Mutations in an antibody Fv directed at a Dabb family protein

The binder covers a helical stretch of a Dabb family protein from Microbacteriaceae, together with neighbouring strand and loop residues. All structures and binding effects here are computed, and would need experiments to confirm them.

Target sequence: MIRHCSLWKFTDNAPAGLMEELTDAFYAAAGEIPSVRACHVGENMGYLPTNHDFALTIDFDDLDGYREYVAHDRHMELFKSYLEPYLESRAAVQFELRAD

Starting Fv: VH: EVQLVESGGGLVQPGGSLRLSCAASGFTISDYWMHWVRQAPGKGLEWIGEIYSPRNEINVHEKFKDRFTISVDKAKNSAYLQMNSLRAEDTAVYYCTRMWEPDEFGLDIAVWGQGTLVTVSS VL: DIQLTQSPSSLSASVGDRVTITCRASESIYEYSMNWLQWYQQKPGKAPKLLIYAAKWLESGVPSRFSGSGSGTDFTLTISSLQPEDFATYYCQQSGDGYTFGQGTKLEIK

Folding the sequences together gives this model.
């Protein structure tokens, strides 16, 4: 099982309500993408001044599942609608979950 | 602003060698697969090879693998194409490029340099 | 190598025309729910510019008159209303197995 983590920072011109719309859209897309085993998204709670604005975790069985997710039309639509216009920066990592 | 700038092109005799440089700015070259592509005058685009330097993963097309090698110098944020045993048909504009790759959330666009001309002639 | 064949090799068209260019792959380039096919525009003396990636998605800053379609082995680039700045050579490129470019289609203004 692999976990993908992504942290996003949005531009100052991002519209009010962007994070709520993005949250709803991601959960809807995750439900349509067969390779997604778990999905969690959330807005920064503001505990530290250097935090990013938004976070995403998605679980897959393997790397092929991640590749199918990235290529899926529902994911590409999210990118074009919410990220391409407003994303300033991101950081990401994929790591293997320990078996228990 | 992300940029790639090729250099090192010029006139060389058949059988000679030439090293092309590709300087990257606005991004860290070792974070990406870097590619070399050439275009002979009046002809189409031809892929030469690629490198992912952190893992030293290098793929060069069978056509070139005996004569061309690709490397990266991380400290100079630059890629290199070493060309040996040059022939007249190697006359072309040589581009370095960071091609589009699927990225879940990437803003990573395709980037091409303006190219450097290599002329192989007596 | 997967070979790409473009049609036509050249064409002449007028401003405002709808233009269609095709690209045929020697074997399917559909993998991981994606068609690994890109379209580039190249003007004389300039580097190639990416227009379309994964068969149908526009690169940032590309006008909406450009569109891509197709799947598997047969792909199409369409310009819905040709503009003077669209005079160029167009290439398809696959990245499904290695990297290959089509031979190019030269678009000239009549």
């Amino acid at each position: 099982m692999i976990r993908h983590c992504s942290l996003w920072k949005f531009t100052d011109n991002a519209p009010a309500g962007l994070m709520e719309e993005l949250t709803d859209a991601f959960y809807a897309a995750a439900g349509e993408i067969p390779s997604v085993r778990a999905c969690h998204v959330g807005e920064n709670m503001g505990y530290l001044p250097t935090n990013h604005d938004f976070a995403l975790t998605i679980d897959f069985d393997d790397l092929d599942g991640y590749r199918e997710y990235v290529a899926h039309d529902r994911h590409m639509e999210l990118f074009k609608s919410y990220l391409e216009p407003y994303l300033e920066s991101r950081a990401a990592v994929q790591f293997e979950l320990r078996a228990d | 602003e992300v940029q790639l700038v090729e250099s090192g092109g010029g006139l060389v005799q058949p059988g000679g060698s030439l090293r092309l440089s590709c300087a990257a700015s606005g991004f860290t070259i070792s974070d990406y697969w870097m590619h070399w592509v050439r275009q002979a005058p009046g002809k189409g685009l031809e892929w030469i090879g690629e490198i992912y330097s952190p893992r030293n993963e290098i793929n060069v097309h069978e056509k070139f693998k005996d004569r061309f090698t690709i490397s990266v110098d991380k400290a100079k944020n630059s890629a290199y194409l070493q060309m040996n045993s040059l022939r007249a048909e190697d006359t072309a504009v040589y581009y370095c490029t960071r091609m589009w790759e699927p990225d879940e959330f990437g803003l990573d666009i395709a980037v091409w340099g303006q190219g450097t001309l290599v002329t192989v002639s007596s | 190598d997967i070979q790409l064949t473009q049609s036509p090799s050249s064409l002449s068209a007028s401003v405002g025309d709808r233009v269609t260019i095709t690209c045929r792959a020697s074997e399917s380039i559909y993998e991981y729910s994606m068609n690994w096919l890109q379209w580039y525009q190249q003007k004389p003396g300039k580097a190639p510019k990416l227009l379309i990636y994964a068969a149908k998605w526009l690169e940032s800053g590309v006008p909406s008159r450009f569109s891509g379609s197709g799947s598997g082995t047969d792909f199409t680039l369409t310009i819905s209303s040709l503009q003077p700045e669209d005079f160029a050579t167009y290439y398809c490129q696959q990245s499904g197995d290695g990297y290959t470019f089509g031979q190019g289609t030269k678009l000239e203004i009549k």

Binder residues are marked HC (heavy chain) or LC (light chain) and numbered sequentially along each chain; unmarked residues belong to the target. HC CDR3 reaches the strands at His4, Ser6, Trp8 and Arg90, while LC CDR1 and CDR2 lie along the helical surface from Asp64 to Lys80. Each variant is compared with the baseline, the best design up to that point.

The first variant has tryptophan in place of HC Phe105, which packs against Ser6, Trp8 and Arg90, and phenylalanine in place of LC Tyr32, which hydrogen-bonds to Asp64 and Arg67. Predicted binding is about the same, and the baseline stays. The tryptophan touches only Arg90, and the phenylalanine rests on Asp64 and Arg67 without the hydrogen bonds, so the lost contacts seem to cost little overall.

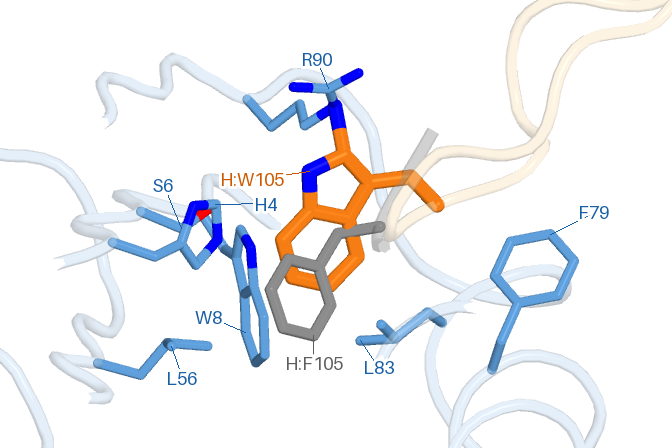
Tryptophan (orange, new) in place of HC Phe105 (gray, old), with target residues including Ser6, Trp8 and Arg90 in blue. In every panel, a dashed line is a polar contact in that particular model; the text follows the consensus of the predictions, so the two can differ.

The next variant combines valine in place of HC Phe105 with isoleucine in place of HC Leu107, which lies against Leu87. The pair is predicted to strengthen binding greatly and becomes the baseline. The valine nestles among Trp8, Leu83, Leu87 and Arg90, while the isoleucine only grazes Phe79. A compact side chain may suit this largely hydrophobic patch, although this variant cannot separate the two mutations.

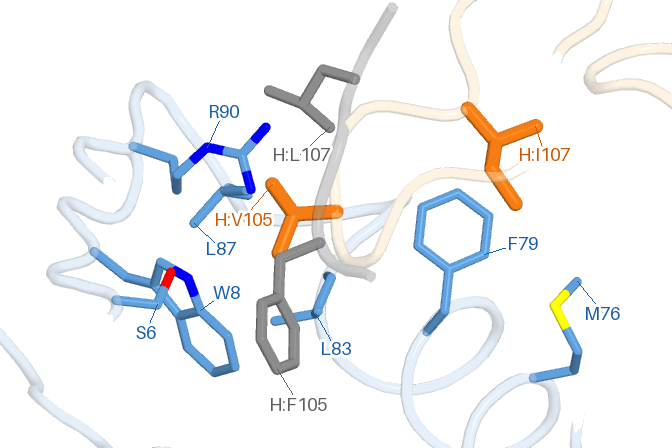
Valine in place of HC Phe105 and isoleucine in place of HC Leu107, near Trp8, Phe79, Leu83, Leu87 and Arg90.

Aspartate in place of HC Val105, in that same patch, is predicted to weaken binding and is dropped. It forms a salt bridge with Arg90 but loses Leu83. The ion pair probably does not repay the cost of stripping water from a carboxylate among nonpolar neighbours.

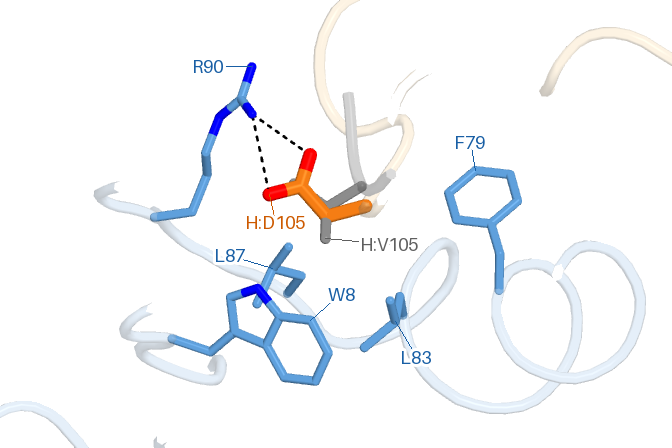
Aspartate in place of HC Val105, with Trp8, Leu83, Leu87 and Arg90.

LC Tyr32 now packs on Asp64 and Arg67 and hydrogen-bonds to the latter. Proline in its place leaves predicted binding essentially unchanged, so tyrosine stays. The proline makes no lasting contact with the target, suggesting that this position contributes little.

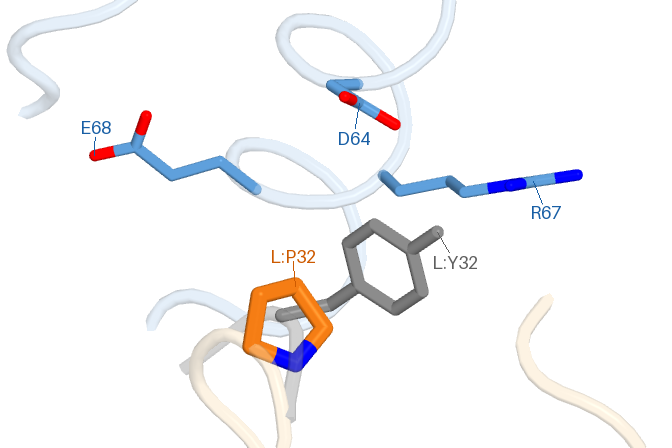
Proline in place of LC Tyr32, with Asp64, Arg67 and Glu68.

Its neighbour LC Ser33 only brushes Glu68 and Ala71. Tyrosine in its place is predicted to strengthen binding and is carried forward. The ring packs against Asp64, Arg67 and Glu68, and the residue hydrogen-bonds to Asp64. Covering helical surface that serine cannot reach likely explains the gain, which comes despite HC Glu104 losing its hydrogen bond to Tyr69.

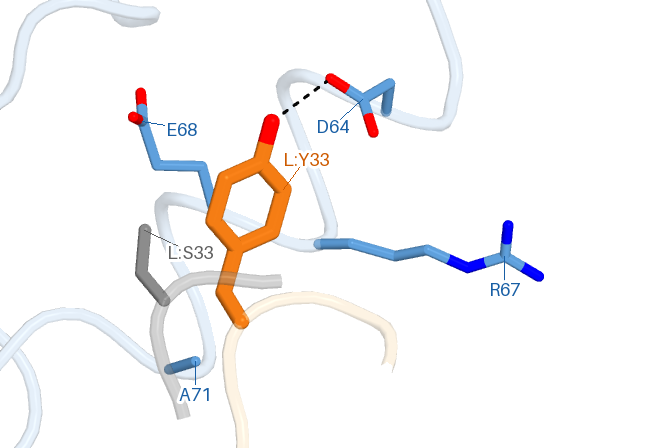
Tyrosine in place of LC Ser33, with Asp64, Arg67, Glu68 and Ala71.

Phenylalanine in place of HC Pro102, which has marginal contact with Val70, is predicted to weaken binding, and proline is retained. The ring reaches Val70 and Ala71, but HC Ile107 loses contact with Leu87. Proline restricts the backbone and may hold CDR3 in a useful shape.

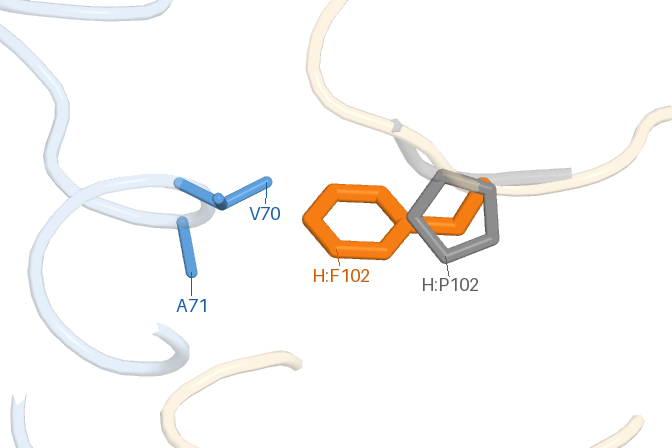
Phenylalanine in place of HC Pro102, with Val70 and Ala71.

Another variant has arginine in place of HC Val105, which contacts Trp8, Leu87 and Arg90, and tryptophan in place of LC Tyr33, the partner of Asp64. Together they are predicted to weaken binding, and neither is kept. The arginine gives up the hydrophobic packing and brings positive charge near Arg90. The tryptophan keeps its packing but lacks the hydrogen bond to Asp64. Either mutation could be responsible.

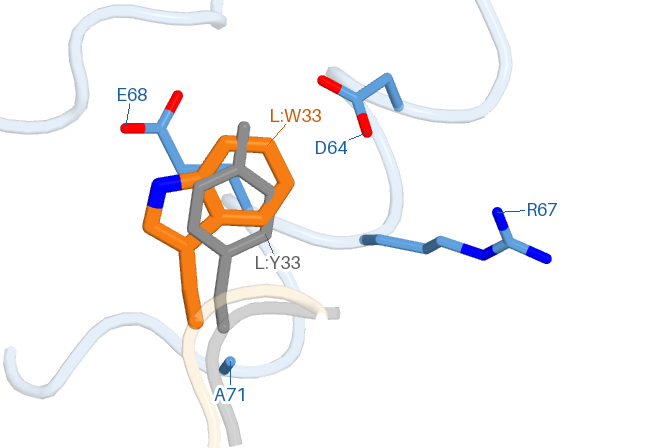
Tryptophan in place of LC Tyr33, with Asp64, Arg67, Glu68 and Ala71.

Isoleucine in place of LC Tyr32, which rests on Arg67, is paired with leucine in place of LC Tyr53, which packs on Met76 and hydrogen-bonds to Lys80. This variant is predicted to weaken binding and is set aside. The isoleucine still meets Arg67, whereas the leucine has no stable contact, and LC Tyr33 slips off Arg67. Since LC position 32 tolerates even proline, the loss of LC Tyr53 is the likelier cause.

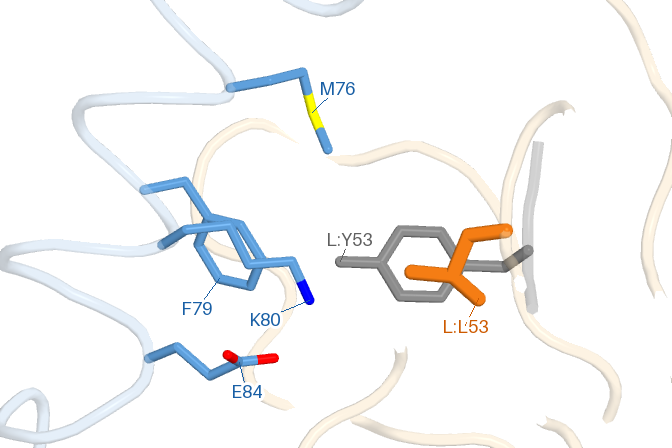
Leucine in place of LC Tyr53, with Met76, Phe79, Lys80 and Glu84.

Glutamate in place of HC Pro102, at the edge of Val70, comes with arginine in place of LC Tyr32, beside Arg67. The combination is predicted to weaken binding, leaving the baseline as it is. The glutamate packs on Val70, and the arginine lies against the like-charged Arg67. Repulsion, the loss of proline's rigidity, or both may be at work.

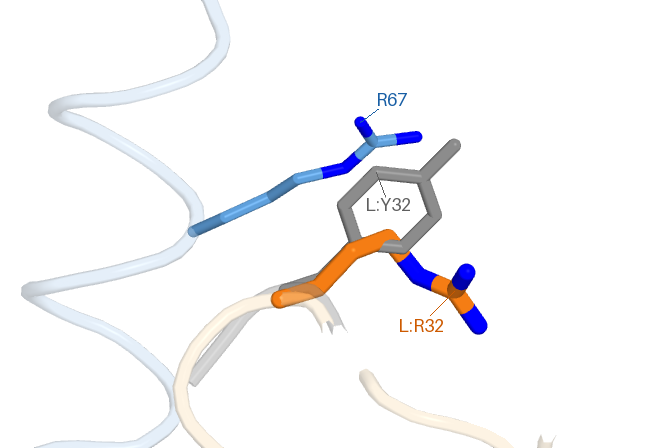
Arginine in place of LC Tyr32, with Arg67.

HC Glu104 hydrogen-bonds to His4 and Ser6 and makes a backbone hydrogen bond with His75. With aspartate in its place, predicted binding holds about level, and glutamate stays. The shorter acid keeps these bonds and adds a salt bridge with Arg90, while LC Tyr53 loses its bond to Lys80. This polar site appears to accept a carboxylate of either length.

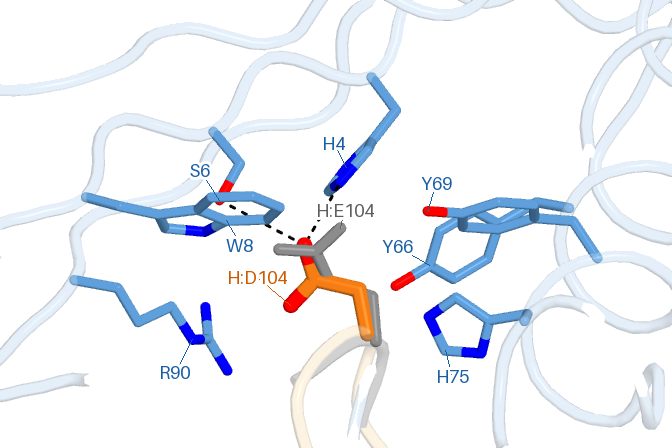
Aspartate in place of HC Glu104, with His4, Ser6, His75 and Arg90.

The following variant has arginine in place of LC Tyr33, which covers Asp64, Arg67 and Glu68, and lysine in place of LC Trp57, which lies across Asp73, Met76, Glu77 and Lys80. It is predicted to weaken binding sharply and is discarded. No reliable bound arrangement emerges, so new contacts cannot be assigned. Flexible cations may be poor substitutes for these rings, even with acidic target residues nearby.

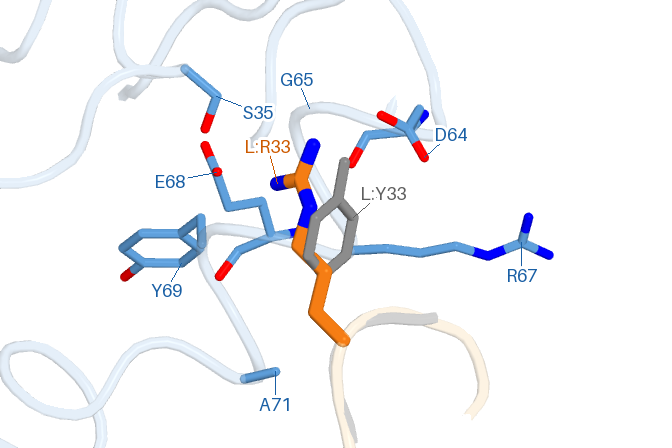
Arginine in place of LC Tyr33, with the variant superimposed on the earlier design's pose near Asp64, Arg67 and Glu68.

Methionine in place of HC Val105, against Trp8, Leu87 and Arg90, makes no clear difference to predicted binding and is not adopted. It keeps Trp8 and Arg90 but loses Leu87, while HC Glu104 gains contacts with Tyr69 and His75. A flexible nonpolar chain can apparently adapt to the patch.

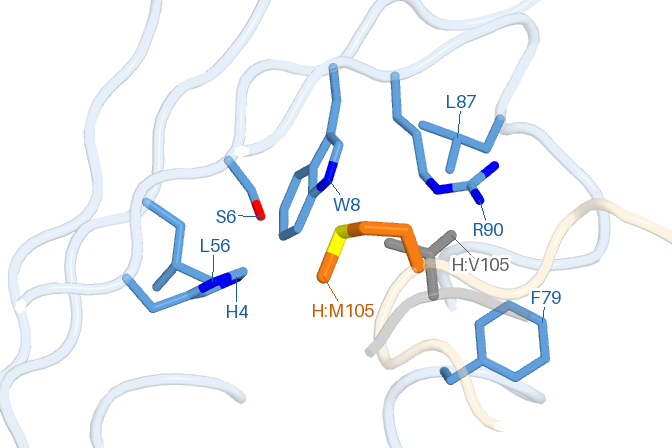
Methionine in place of HC Val105, with Trp8, Phe79, Leu87 and Arg90.

Asparagine in place of HC Gly106, which skims Phe79, is predicted to strengthen binding and joins the baseline. The asparagine likewise hardly touches Phe79, and HC Glu104 regains its hydrogen bond to Tyr69. That bond also returns in variants that bring no gain, so the contacts do not explain the result. Replacing a flexible glycine may steady the loop.

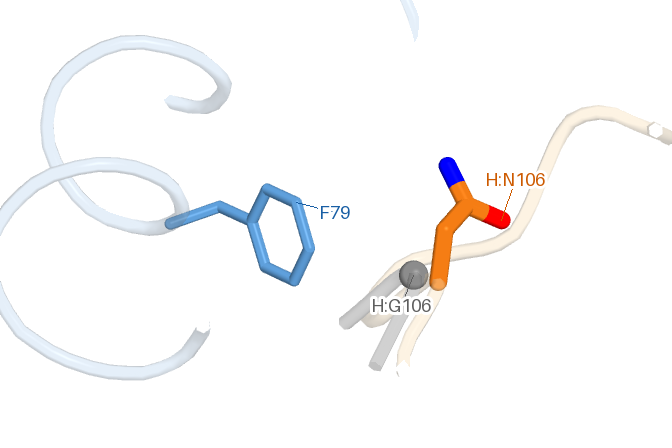
Asparagine in place of HC Gly106, with Phe79.

Isoleucine in place of LC Tyr32, still resting on Arg67, is now tested alone. Predicted binding is much as before, and tyrosine remains. The isoleucine makes the same contact, which supports attributing the earlier paired loss to leucine in place of LC Tyr53.

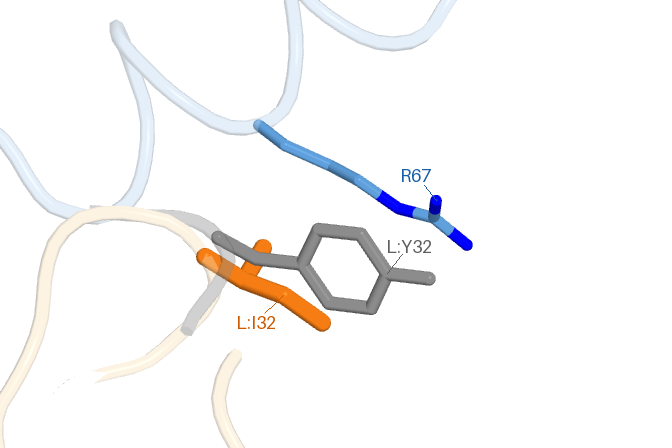
Isoleucine in place of LC Tyr32, with Arg67.

Phenylalanine in place of HC Val105, now surrounded by Trp8, Phe79, Leu83, Leu87 and Arg90, restores the starting residue. The reversion is predicted to weaken binding, so valine stays. The ring reaches Ser6 but loses Phe79, which HC Ile107 picks up. This isolates an advantage for valine in the present background, probably from a better fit than a rigid ring allows.

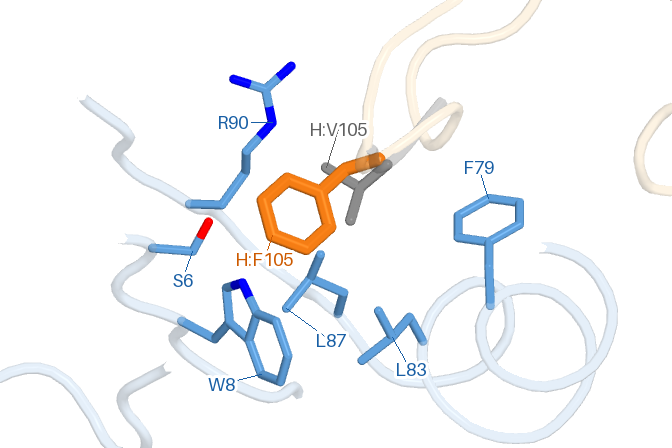
Phenylalanine in place of HC Val105, with Ser6, Trp8, Phe79, Leu83, Leu87 and Arg90.

HC Glu104 at this stage hydrogen-bonds to His4, Ser6, Tyr69 and, through a backbone bond, His75. Leucine in its place is predicted to weaken binding and is not kept. It finds no consistent contact, and HC Val105 loses Leu87. Unlike aspartate, leucine has no side-chain hydrogen-bond acceptor, which this site likely requires.

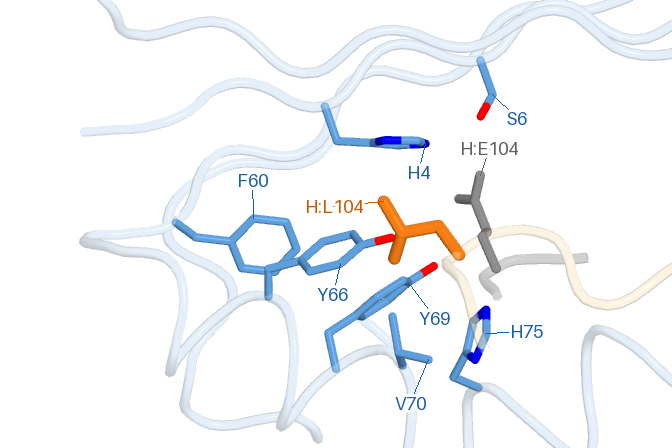
Leucine in place of HC Glu104, with His4, Ser6, Tyr69 and His75.

A further variant has lysine in place of LC Tyr33, on Asp64, Arg67 and Glu68, and tyrosine in place of LC Trp57, on Asp73 and Met76. The pair is predicted to weaken binding substantially and is dropped. The lysine scarcely reaches Glu68 and Ala71, although LC Tyr32 takes up contact with Asp64. The new tyrosine keeps Met76 and hydrogen-bonds to Asp73. Lost packing at LC position 33 is a plausible cause, but neither mutation is tested alone.

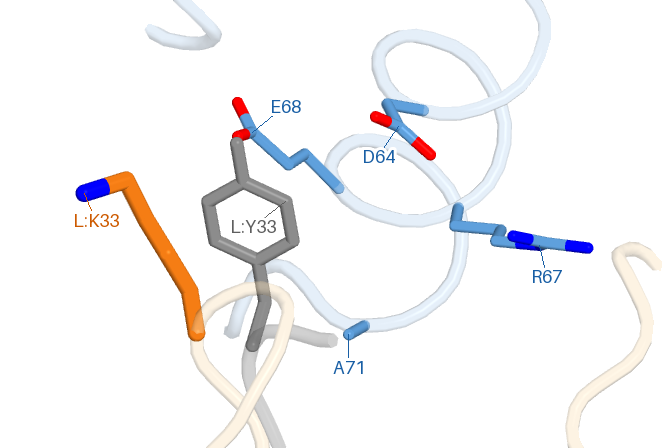
Lysine in place of LC Tyr33, with Asp64, Arg67, Glu68 and Ala71.

The best design overall carries HC Val105, HC Asn106, HC Ile107 and LC Tyr33. It is predicted to bind far more strongly than the starting Fv, with a confidently modelled interface.

Final Fv: VH: EVQLVESGGGLVQPGGSLRLSCAASGFTISDYWMHWVRQAPGKGLEWIGEIYSPRNEINVHEKFKDRFTISVDKAKNSAYLQMNSLRAEDTAVYYCTRMWEPDEVNIDIAVWGQGTLVTVSS VL: DIQLTQSPSSLSASVGDRVTITCRASESIYEYYMNWLQWYQQKPGKAPKLLIYAAKWLESGVPSRFSGSGSGTDFTLTISSLQPEDFATYYCQQSGDGYTFGQGTKLEIK

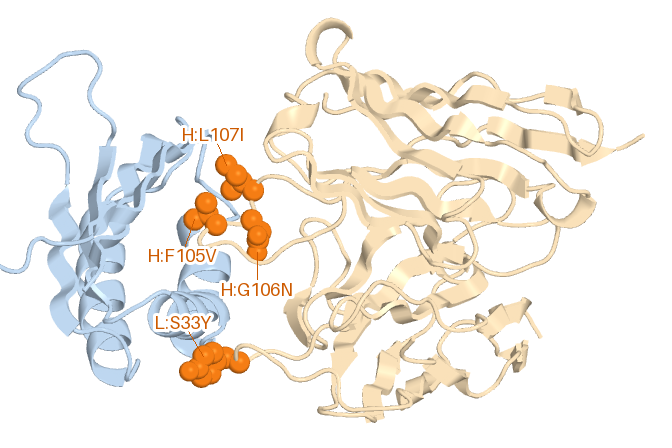
The final complex, with the target pale blue, the binder pale orange and side chains that differ from the start as orange spheres.

Against this target, the predictions favor a compact nonpolar residue at HC 105, facing Trp8, Phe79, Leu83, Leu87 and Arg90, and an acid at HC 104 to bond with His4, Ser6 and Tyr69. They prefer proline at HC 102 and asparagine over glycine at HC 106, possibly for loop shape. Along the helical surface they favor tyrosine at LC 33 and, on evidence from paired mutations, keeping LC Tyr53 and LC Trp57 against Met76. LC 32 accepts varied uncharged residues. The salt bridges from HC Asp103 to Arg90 and LC Lys56 to Asp73 persist but are untested, and HC Ile107 is never assessed alone. The predictions argue against charge or phenylalanine at HC 105 and a nonpolar residue at HC 104. Less certainly, they disfavor cations at LC 32, 33 and 57, which appear only in paired mutations.